User: The target is an acyl carrier protein from Eubacteriales: MLACSNVILNNKEVRISIFNGGITNMDKKEILKMILDNLEIEDDLGFDAELDKLEQWDSMAVIAFIAFADDKFNKSISVSNIKSCRTIGDLVDLLL

The starting design is a 72-residue minibinder: SDDEKKEIKKKYKEIMKRLFEIFDALDKGNGGVSEETYEEIKDEAKDLIEELEEVGDNKRAEKLELVLKLLN

Computed backbone of the complex, before any changes:
């Protein structure tokens, strides 16, 4: 009852998120939080946050992000890939 | 001390920028640094990882370790 009830009785927001974006949307939000932690950003920024407006997003942060992606996501990201990114959401998309 | 932590953080920023430049050059197929220069930078980074751990900055120590792993 408890495990099944918790999943079934989750509020509409959880169920809507599961149906409309499925596990992919949940993965994106988790990836977002991991990126913010890697950048040492305490603010709860969204996917649309522009990288050019973040003081924390410098060359040091770029190499740290690339190393993070390689270690945690087994993704080989180039500086060219990073240059194509405008928002934090674009960084999330690189790690999908 | 706060002064010691600030100096170590400054060294961290400088070495991470140097490692970024090396990575970017290698990625583009341009000449990087000589093997001797890279070994000196790598040794400097390893010493700095120890300094970061000694002052309790394990997050930056791990980041620097991962960058070194990436380049090897």
């Amino acid at each position: 009852m408890l495990a099944c009830s918790n999943v079934i009785l989750n509020n509409k927001e959880v169920r809507i998120s599961i149906f409309n974006g499925g596990i992919t949307n949940m993965d994106k939000k988790e990836i977002l939080k991991m990126i913010l932690d890697n950048l040492e950003i305490e603010d709860d920024l969204g996917f649309d946050a522009e990288l050019d407006k973040l003081e924390q997003w410098d060359s040091m942060a770029v190499i740290a992000f690339i190393a993070f992606a390689d270690d945690k996501f087994n993704k080989s990201i180039s500086v060219s890939n990073i240059k194509s990114c405008r928002t934090i959401g674009d960084l999330v998309d690189l790690l999908l | 001390s706060d002064d010691e932590k600030k100096e170590i953080k400054k060294k961290y920023k400088e070495i991470m920028k140097r490692l970024f430049e090396i990575f970017d050059a290698l990625d583009k197929g341009n000449g990087g640094v000589s093997e001797e220069t890279y070994e000196e930078i790598k040794d400097e980074a390893k010493d700095l990882i120890e300094e970061l751990e000694e002052v309790g900055d394990n997050k930056r120590a791990e980041k620097l370790e991962l960058v070194l792993k990436l380049l090897n």

Where do they meet?

Reply: The binder's first and third helices cover a mostly helical site. Its hydrophobic center includes target M60, V62, I63, I66, A67 and V79, with the target's acidic D37, E40, D70 and D71 nearby. All structures and binding effects here are model predictions, not experimental findings. Each mutant is compared with the baseline, the best design so far.

User: Binder V67, in the third helix, rests against target I63. Does predicted binding survive V67A intact?

Reply: No, it weakens. Alanine only grazes target I63 and A67, probably leaving a gap that valine fills. The baseline keeps valine.

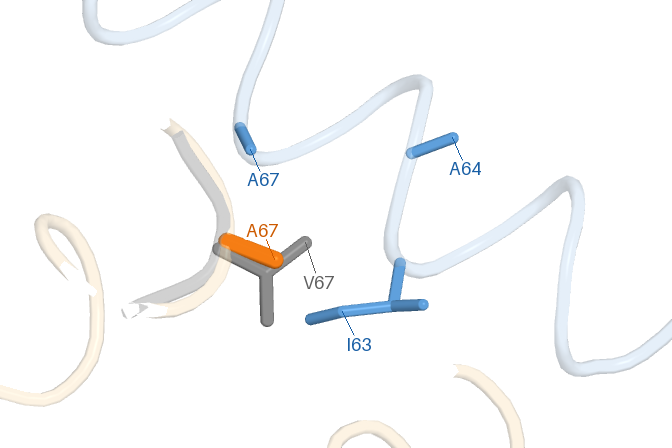
V67A beside target I63, A64 and A67, with the old side chain gray, the new one orange and target residues blue. The close-ups each come from a single predicted structure, whose polar contacts are dashed; some don't hold up in repeat predictions, and the text doesn't count them.

User: D27, in the binder's first helix, brushes target S78 and V79. Which direction does predicted affinity move with D27Y?

Reply: Sharply downward, so aspartate stays. Tyrosine lies against target S78 and hydrogen-bonds to S80, which does not explain the loss. A rigid ring may be hard to accommodate here.

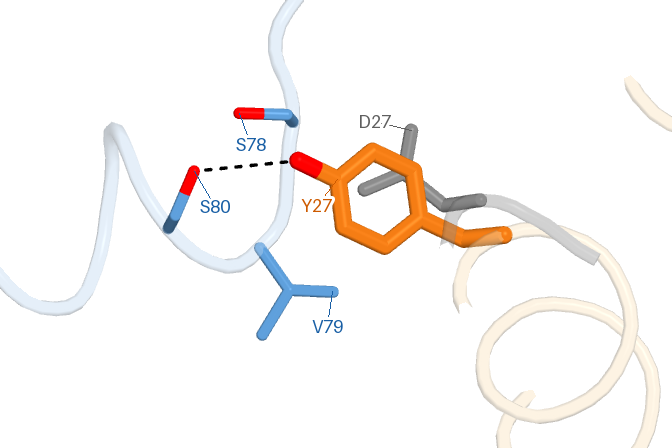
D27Y with target S78, V79 and S80.

User: Consider F20V with L70I. Binder F20, in the first helix, covers target S59, V62 and I63, while binder L70, in the third, meets target I66, A67 and D70. Does the pair raise, lower or preserve predicted binding?

Reply: It lowers it greatly, leaving no reliable bound structure. Valine is much smaller than phenylalanine, and isoleucine branches closer to the backbone than leucine. Either could spoil the fit, and neither is kept.

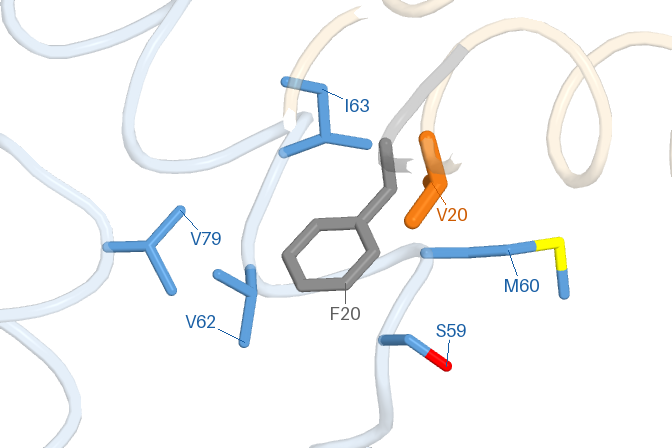
F20V with target S59, M60, V62, I63 and V79.

User: Binder K13, in the first helix, leans on target M60. Does modelled binding survive K13R intact?

Reply: Yes, essentially unchanged. Arginine also leans on M60, so a long carbon stem probably serves with either charged tip. Without a gain, lysine stays.

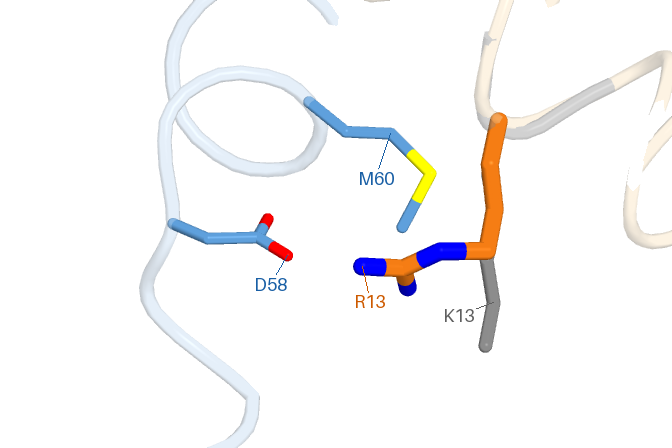
K13R near target D58 and M60.

User: In the third helix, binder L66 touches target D71, and binder L70 touches target I66, A67 and D70. Which way do L66R and L70Q together move computed affinity?

Reply: Far downward, so both are dropped. Arginine forms a salt bridge with target D71 but approaches the positive K72. Glutamine hydrogen-bonds to target D70 but loses I66. Binder F23 also loses target I66 and V79, and binder E62 its bridge to K72. New contacts elsewhere, including binder D24 pairing with target K83, apparently cannot repay the lost hydrophobic packing.

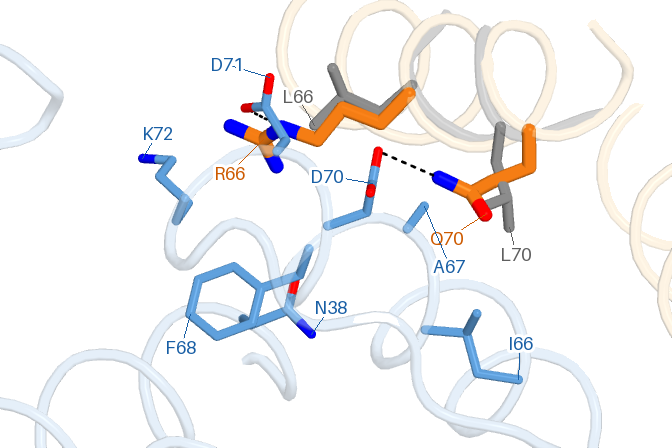
L66R and L70Q among target N38, I66, A67, F68, D70, D71 and K72.

User: Consider E62D with K63Y, also in the third helix. Binder E62 pairs with target K72, while binder K63 pairs with target E40 and hydrogen-bonds to the backbone of N38. What happens to predicted binding?

Reply: It falls steeply, and the binder cannot be placed with confidence. Aspartate has less reach and tyrosine lacks the positive charge, so either salt bridge could fail. The baseline stands.

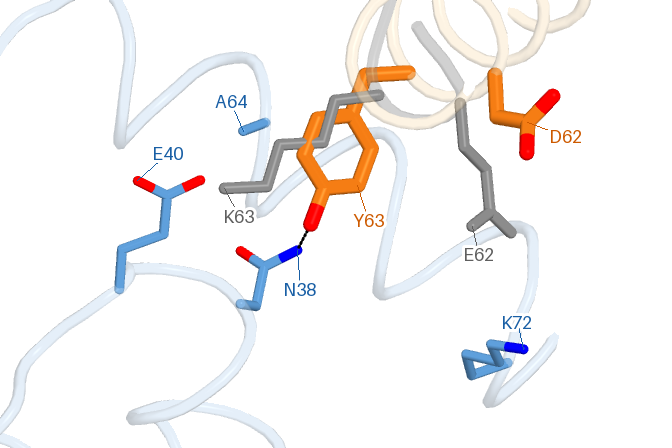
E62D and K63Y with target N38, E40, A64 and K72.

User: Binder F20 covers target S59, V62 and I63, and binder K59, in the third helix, forms a salt bridge with target D37. Does predicted binding survive F20M with K59A?

Reply: No, it weakens severely, with no dependable complex. Methionine lacks the flat ring and alanine cannot pair with an acid, but their effects cannot be separated. Neither carries forward.

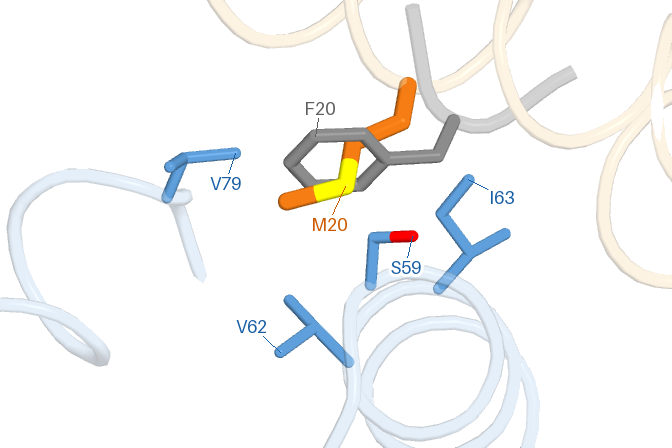
F20M with target S59, V62, I63 and V79.

User: Binder F23, in the first helix, sits against target I63, I66 and V79. Binder R60, in the third, pairs with target E40. Which direction does expected affinity move with F23Y and R60Q?

Reply: Upward, and this mutant becomes the baseline. Tyrosine keeps the ring's contacts and adds a hydrogen bond to the backbone of target I77. Glutamine replaces the E40 salt bridge with a hydrogen bond. The hydroxyl plausibly anchors the ring, but neither substitution can claim the gain alone.

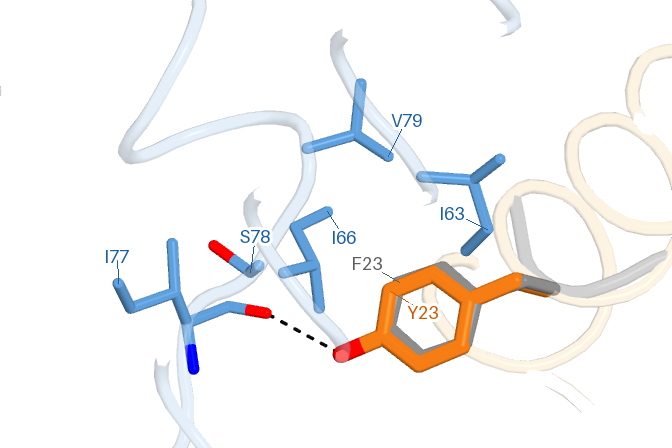
F23Y with target I63, I66, I77, S78 and V79.

User: Consider Q60K with L66I. Binder Q60 hydrogen-bonds to target E40, and binder L66 touches target D71. Do they raise, lower or preserve predicted binding?

Reply: They roughly preserve it, so neither is adopted. Lysine restores a salt bridge to E40, and isoleucine meets target A67, F68 and D71. Binder D57, however, now lies near E40, and repulsion between those acids may offset any benefit.

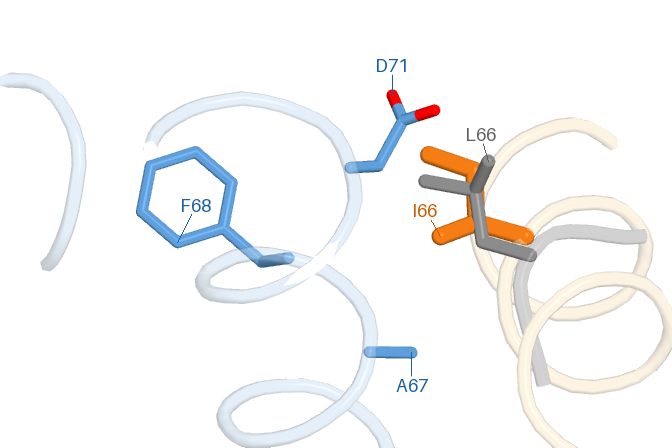
L66I with target A67, F68 and D71.

User: Binder Y23 contacts target I63, I66, V79 and the I77 backbone. Binder K69, in the third helix, pairs with target D71. Does computed binding survive Y23N with K69I?

Reply: No, it drops heavily, and the binding arrangement becomes uncertain. Small, polar asparagine is unlikely to cover the ring's hydrophobic patch, and isoleucine cannot form a salt bridge. Either may be responsible, and both are discarded.

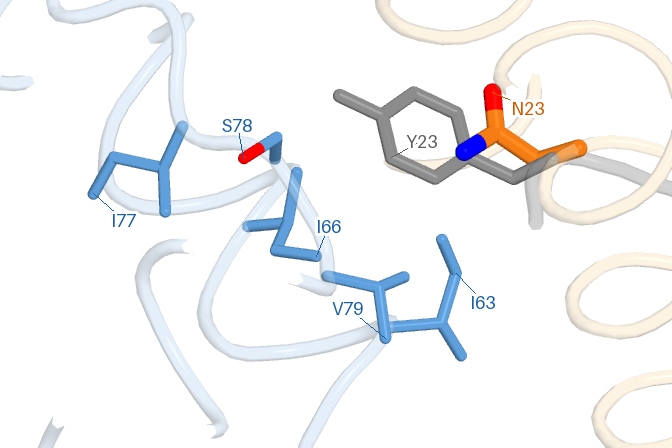
Y23N, overlaid on the baseline's pose, with target I63, I66, I77, S78 and V79.

User: Binder M16, in the first helix, nestles against target M60 and A64. Which way does predicted affinity move with M16W?

Reply: Steeply downward, with no trustworthy placement of the binder. Tryptophan is probably too bulky for a space that slender, flexible methionine fits. Methionine stays.

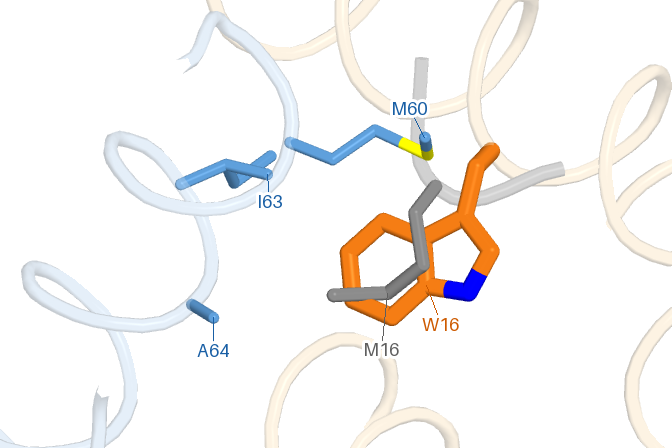
M16W with target M60, I63 and A64.

User: Consider Y12W. Binder Y12, in the same helix, also lies against target M60. Does this raise, lower or preserve modelled binding?

Reply: It raises it, and W12 joins the baseline. Tryptophan still meets M60, while binder K63 loses its packing against target N38, so the contacts do not explain the gain. The broader ring may cover the methionine better.

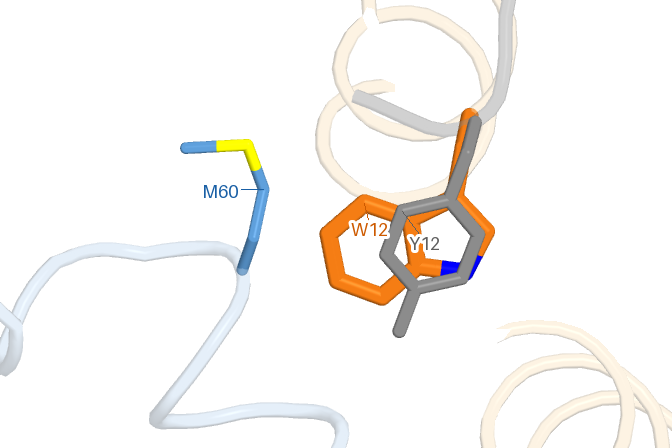
Y12W beside target M60.

User: Binder K59 pairs with target D37 and, in this baseline, also rests against E40. Does predicted binding survive K59F intact?

Reply: No, it weakens. Phenylalanine still touches E40, but the D37 salt bridge disappears, as does the contact between binder W12 and target M60. An uncharged ring likely suits this acidic patch poorly, and lysine remains.

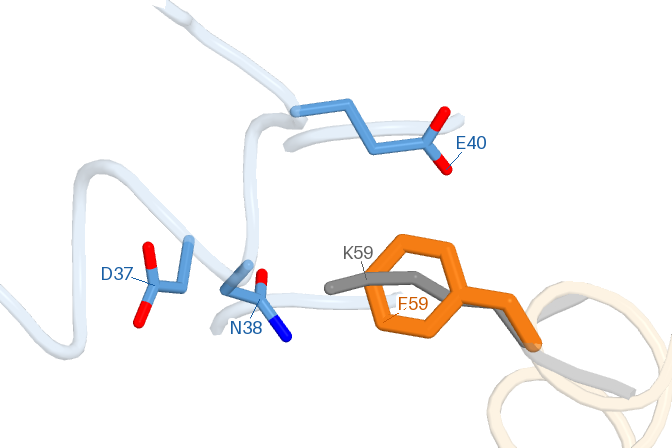
K59F with target D37, N38 and E40.

User: Binder D27 now rests on target S78. Which direction does computed affinity move with D27E?

Reply: It stays about level, so aspartate is retained. Glutamate touches target S78 and V79 and hydrogen-bonds to S78, S80 and the backbone of V79 and S80, while binder W12 loses target M60. The new bonds may merely replace bonds to water. Glutamate's flexibility could explain why it is tolerated where tyrosine is not.

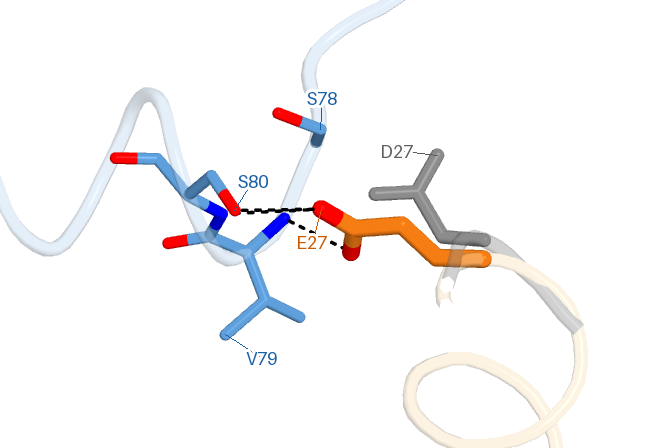
D27E with target S78, V79 and S80.

User: Consider K17R. Binder K17, in the first helix, only skims target S59 and M60. Does this raise, lower or preserve predicted binding?

Reply: It preserves it. Arginine just grazes M60, and so peripheral a position probably accepts either positive residue. The baseline is unchanged.

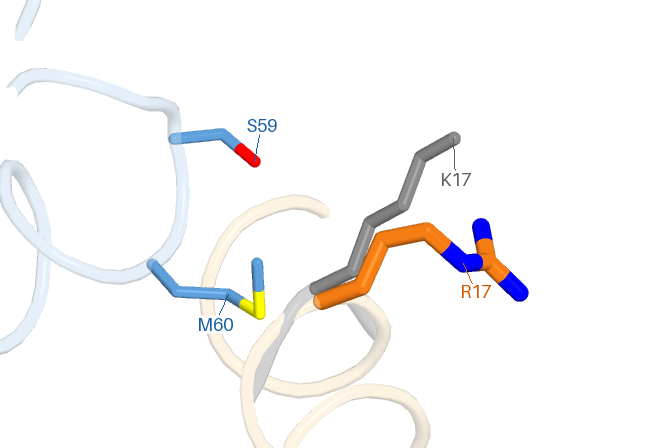
K17R near target S59 and M60.

User: Binder K17 skims target S59 and M60, while binder L68, in the third helix, has no lasting contact with the target. Does expected binding survive K17R with L68I?

Reply: Yes, at about the same level. Arginine skims the same residues and isoleucine makes no consistent contact, so these conservative substitutions probably leave the interface alone. Neither is kept.

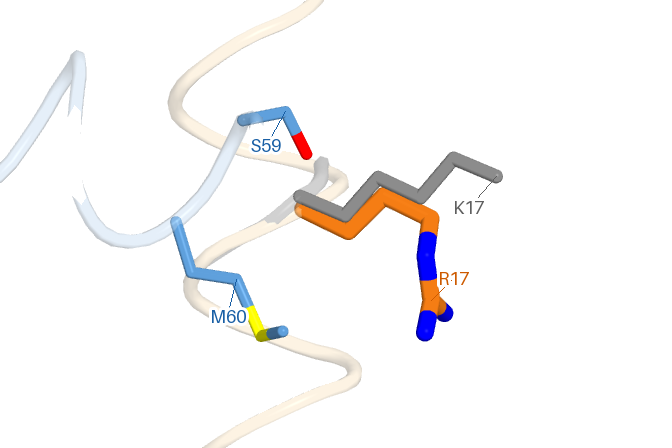
K17R, from the double mutant, near target S59 and M60.

User: Which way does predicted affinity move when K17R, beside target S59 and M60, is combined with K59F, which replaces the lysine meeting target D37 and E40?

Reply: Downward, so the baseline holds. Arginine's contacts remain faint, while phenylalanine loses D37 and only brushes E40. Since K17R alone is neutral and K59F alone is harmful, the loss most likely comes from K59F.

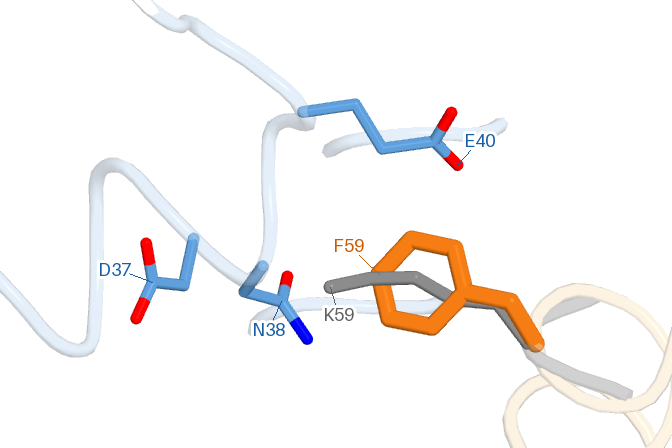
K59F, from the double mutant, with target D37, N38 and E40.

User: Which design is best overall?

Reply: The one carrying Y12W, F23Y and R60Q. Its interface is modelled with confidence, and its predicted binding is far better than the starting design's.

Its sequence is: SDDEKKEIKKKWKEIMKRLFEIYDALDKGNGGVSEETYEEIKDEAKDLIEELEEVGDNKQAEKLELVLKLLN

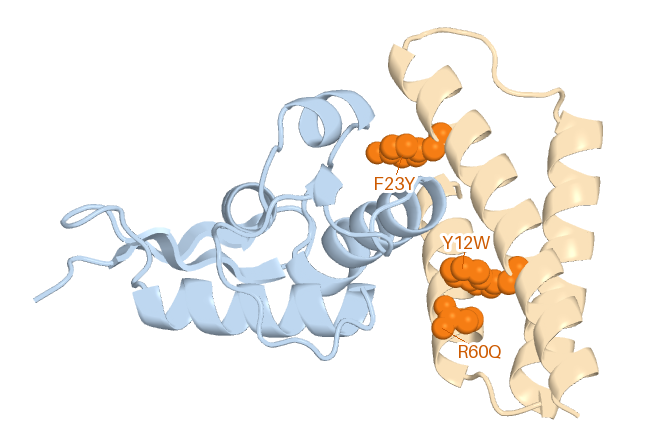
The final complex, with the target pale blue, the binder pale orange and side chains that differ from the start as orange spheres.

User: What does this target want from a binder?

Reply: The predictions favor closely fitted hydrophobic side chains over its center. On the binder, that means tryptophan at 12 and slender methionine at 16 against target M60, valine at 67 against target I63 and A67, and leucine at 70 against target I66 and A67. It also means phenylalanine at 20 over target V62 and I63, and tyrosine at 23 over target I63, I66 and V79, its hydroxyl reaching the I77 backbone. The evidence for 20, 23 and 70 comes only from paired substitutions.

Around that center, they favor binder lysines at 59, 63 and 69 facing target D37, E40 and D71, with the clearest support for 59. Binder Q60 offers E40 a hydrogen bond, while binder positions 13 and 17 accept lysine or arginine.

They argue against shrinking binder V67, putting tryptophan at 16, tyrosine at 27 or phenylalanine at 59, and trading central hydrophobic packing for extra polar contacts.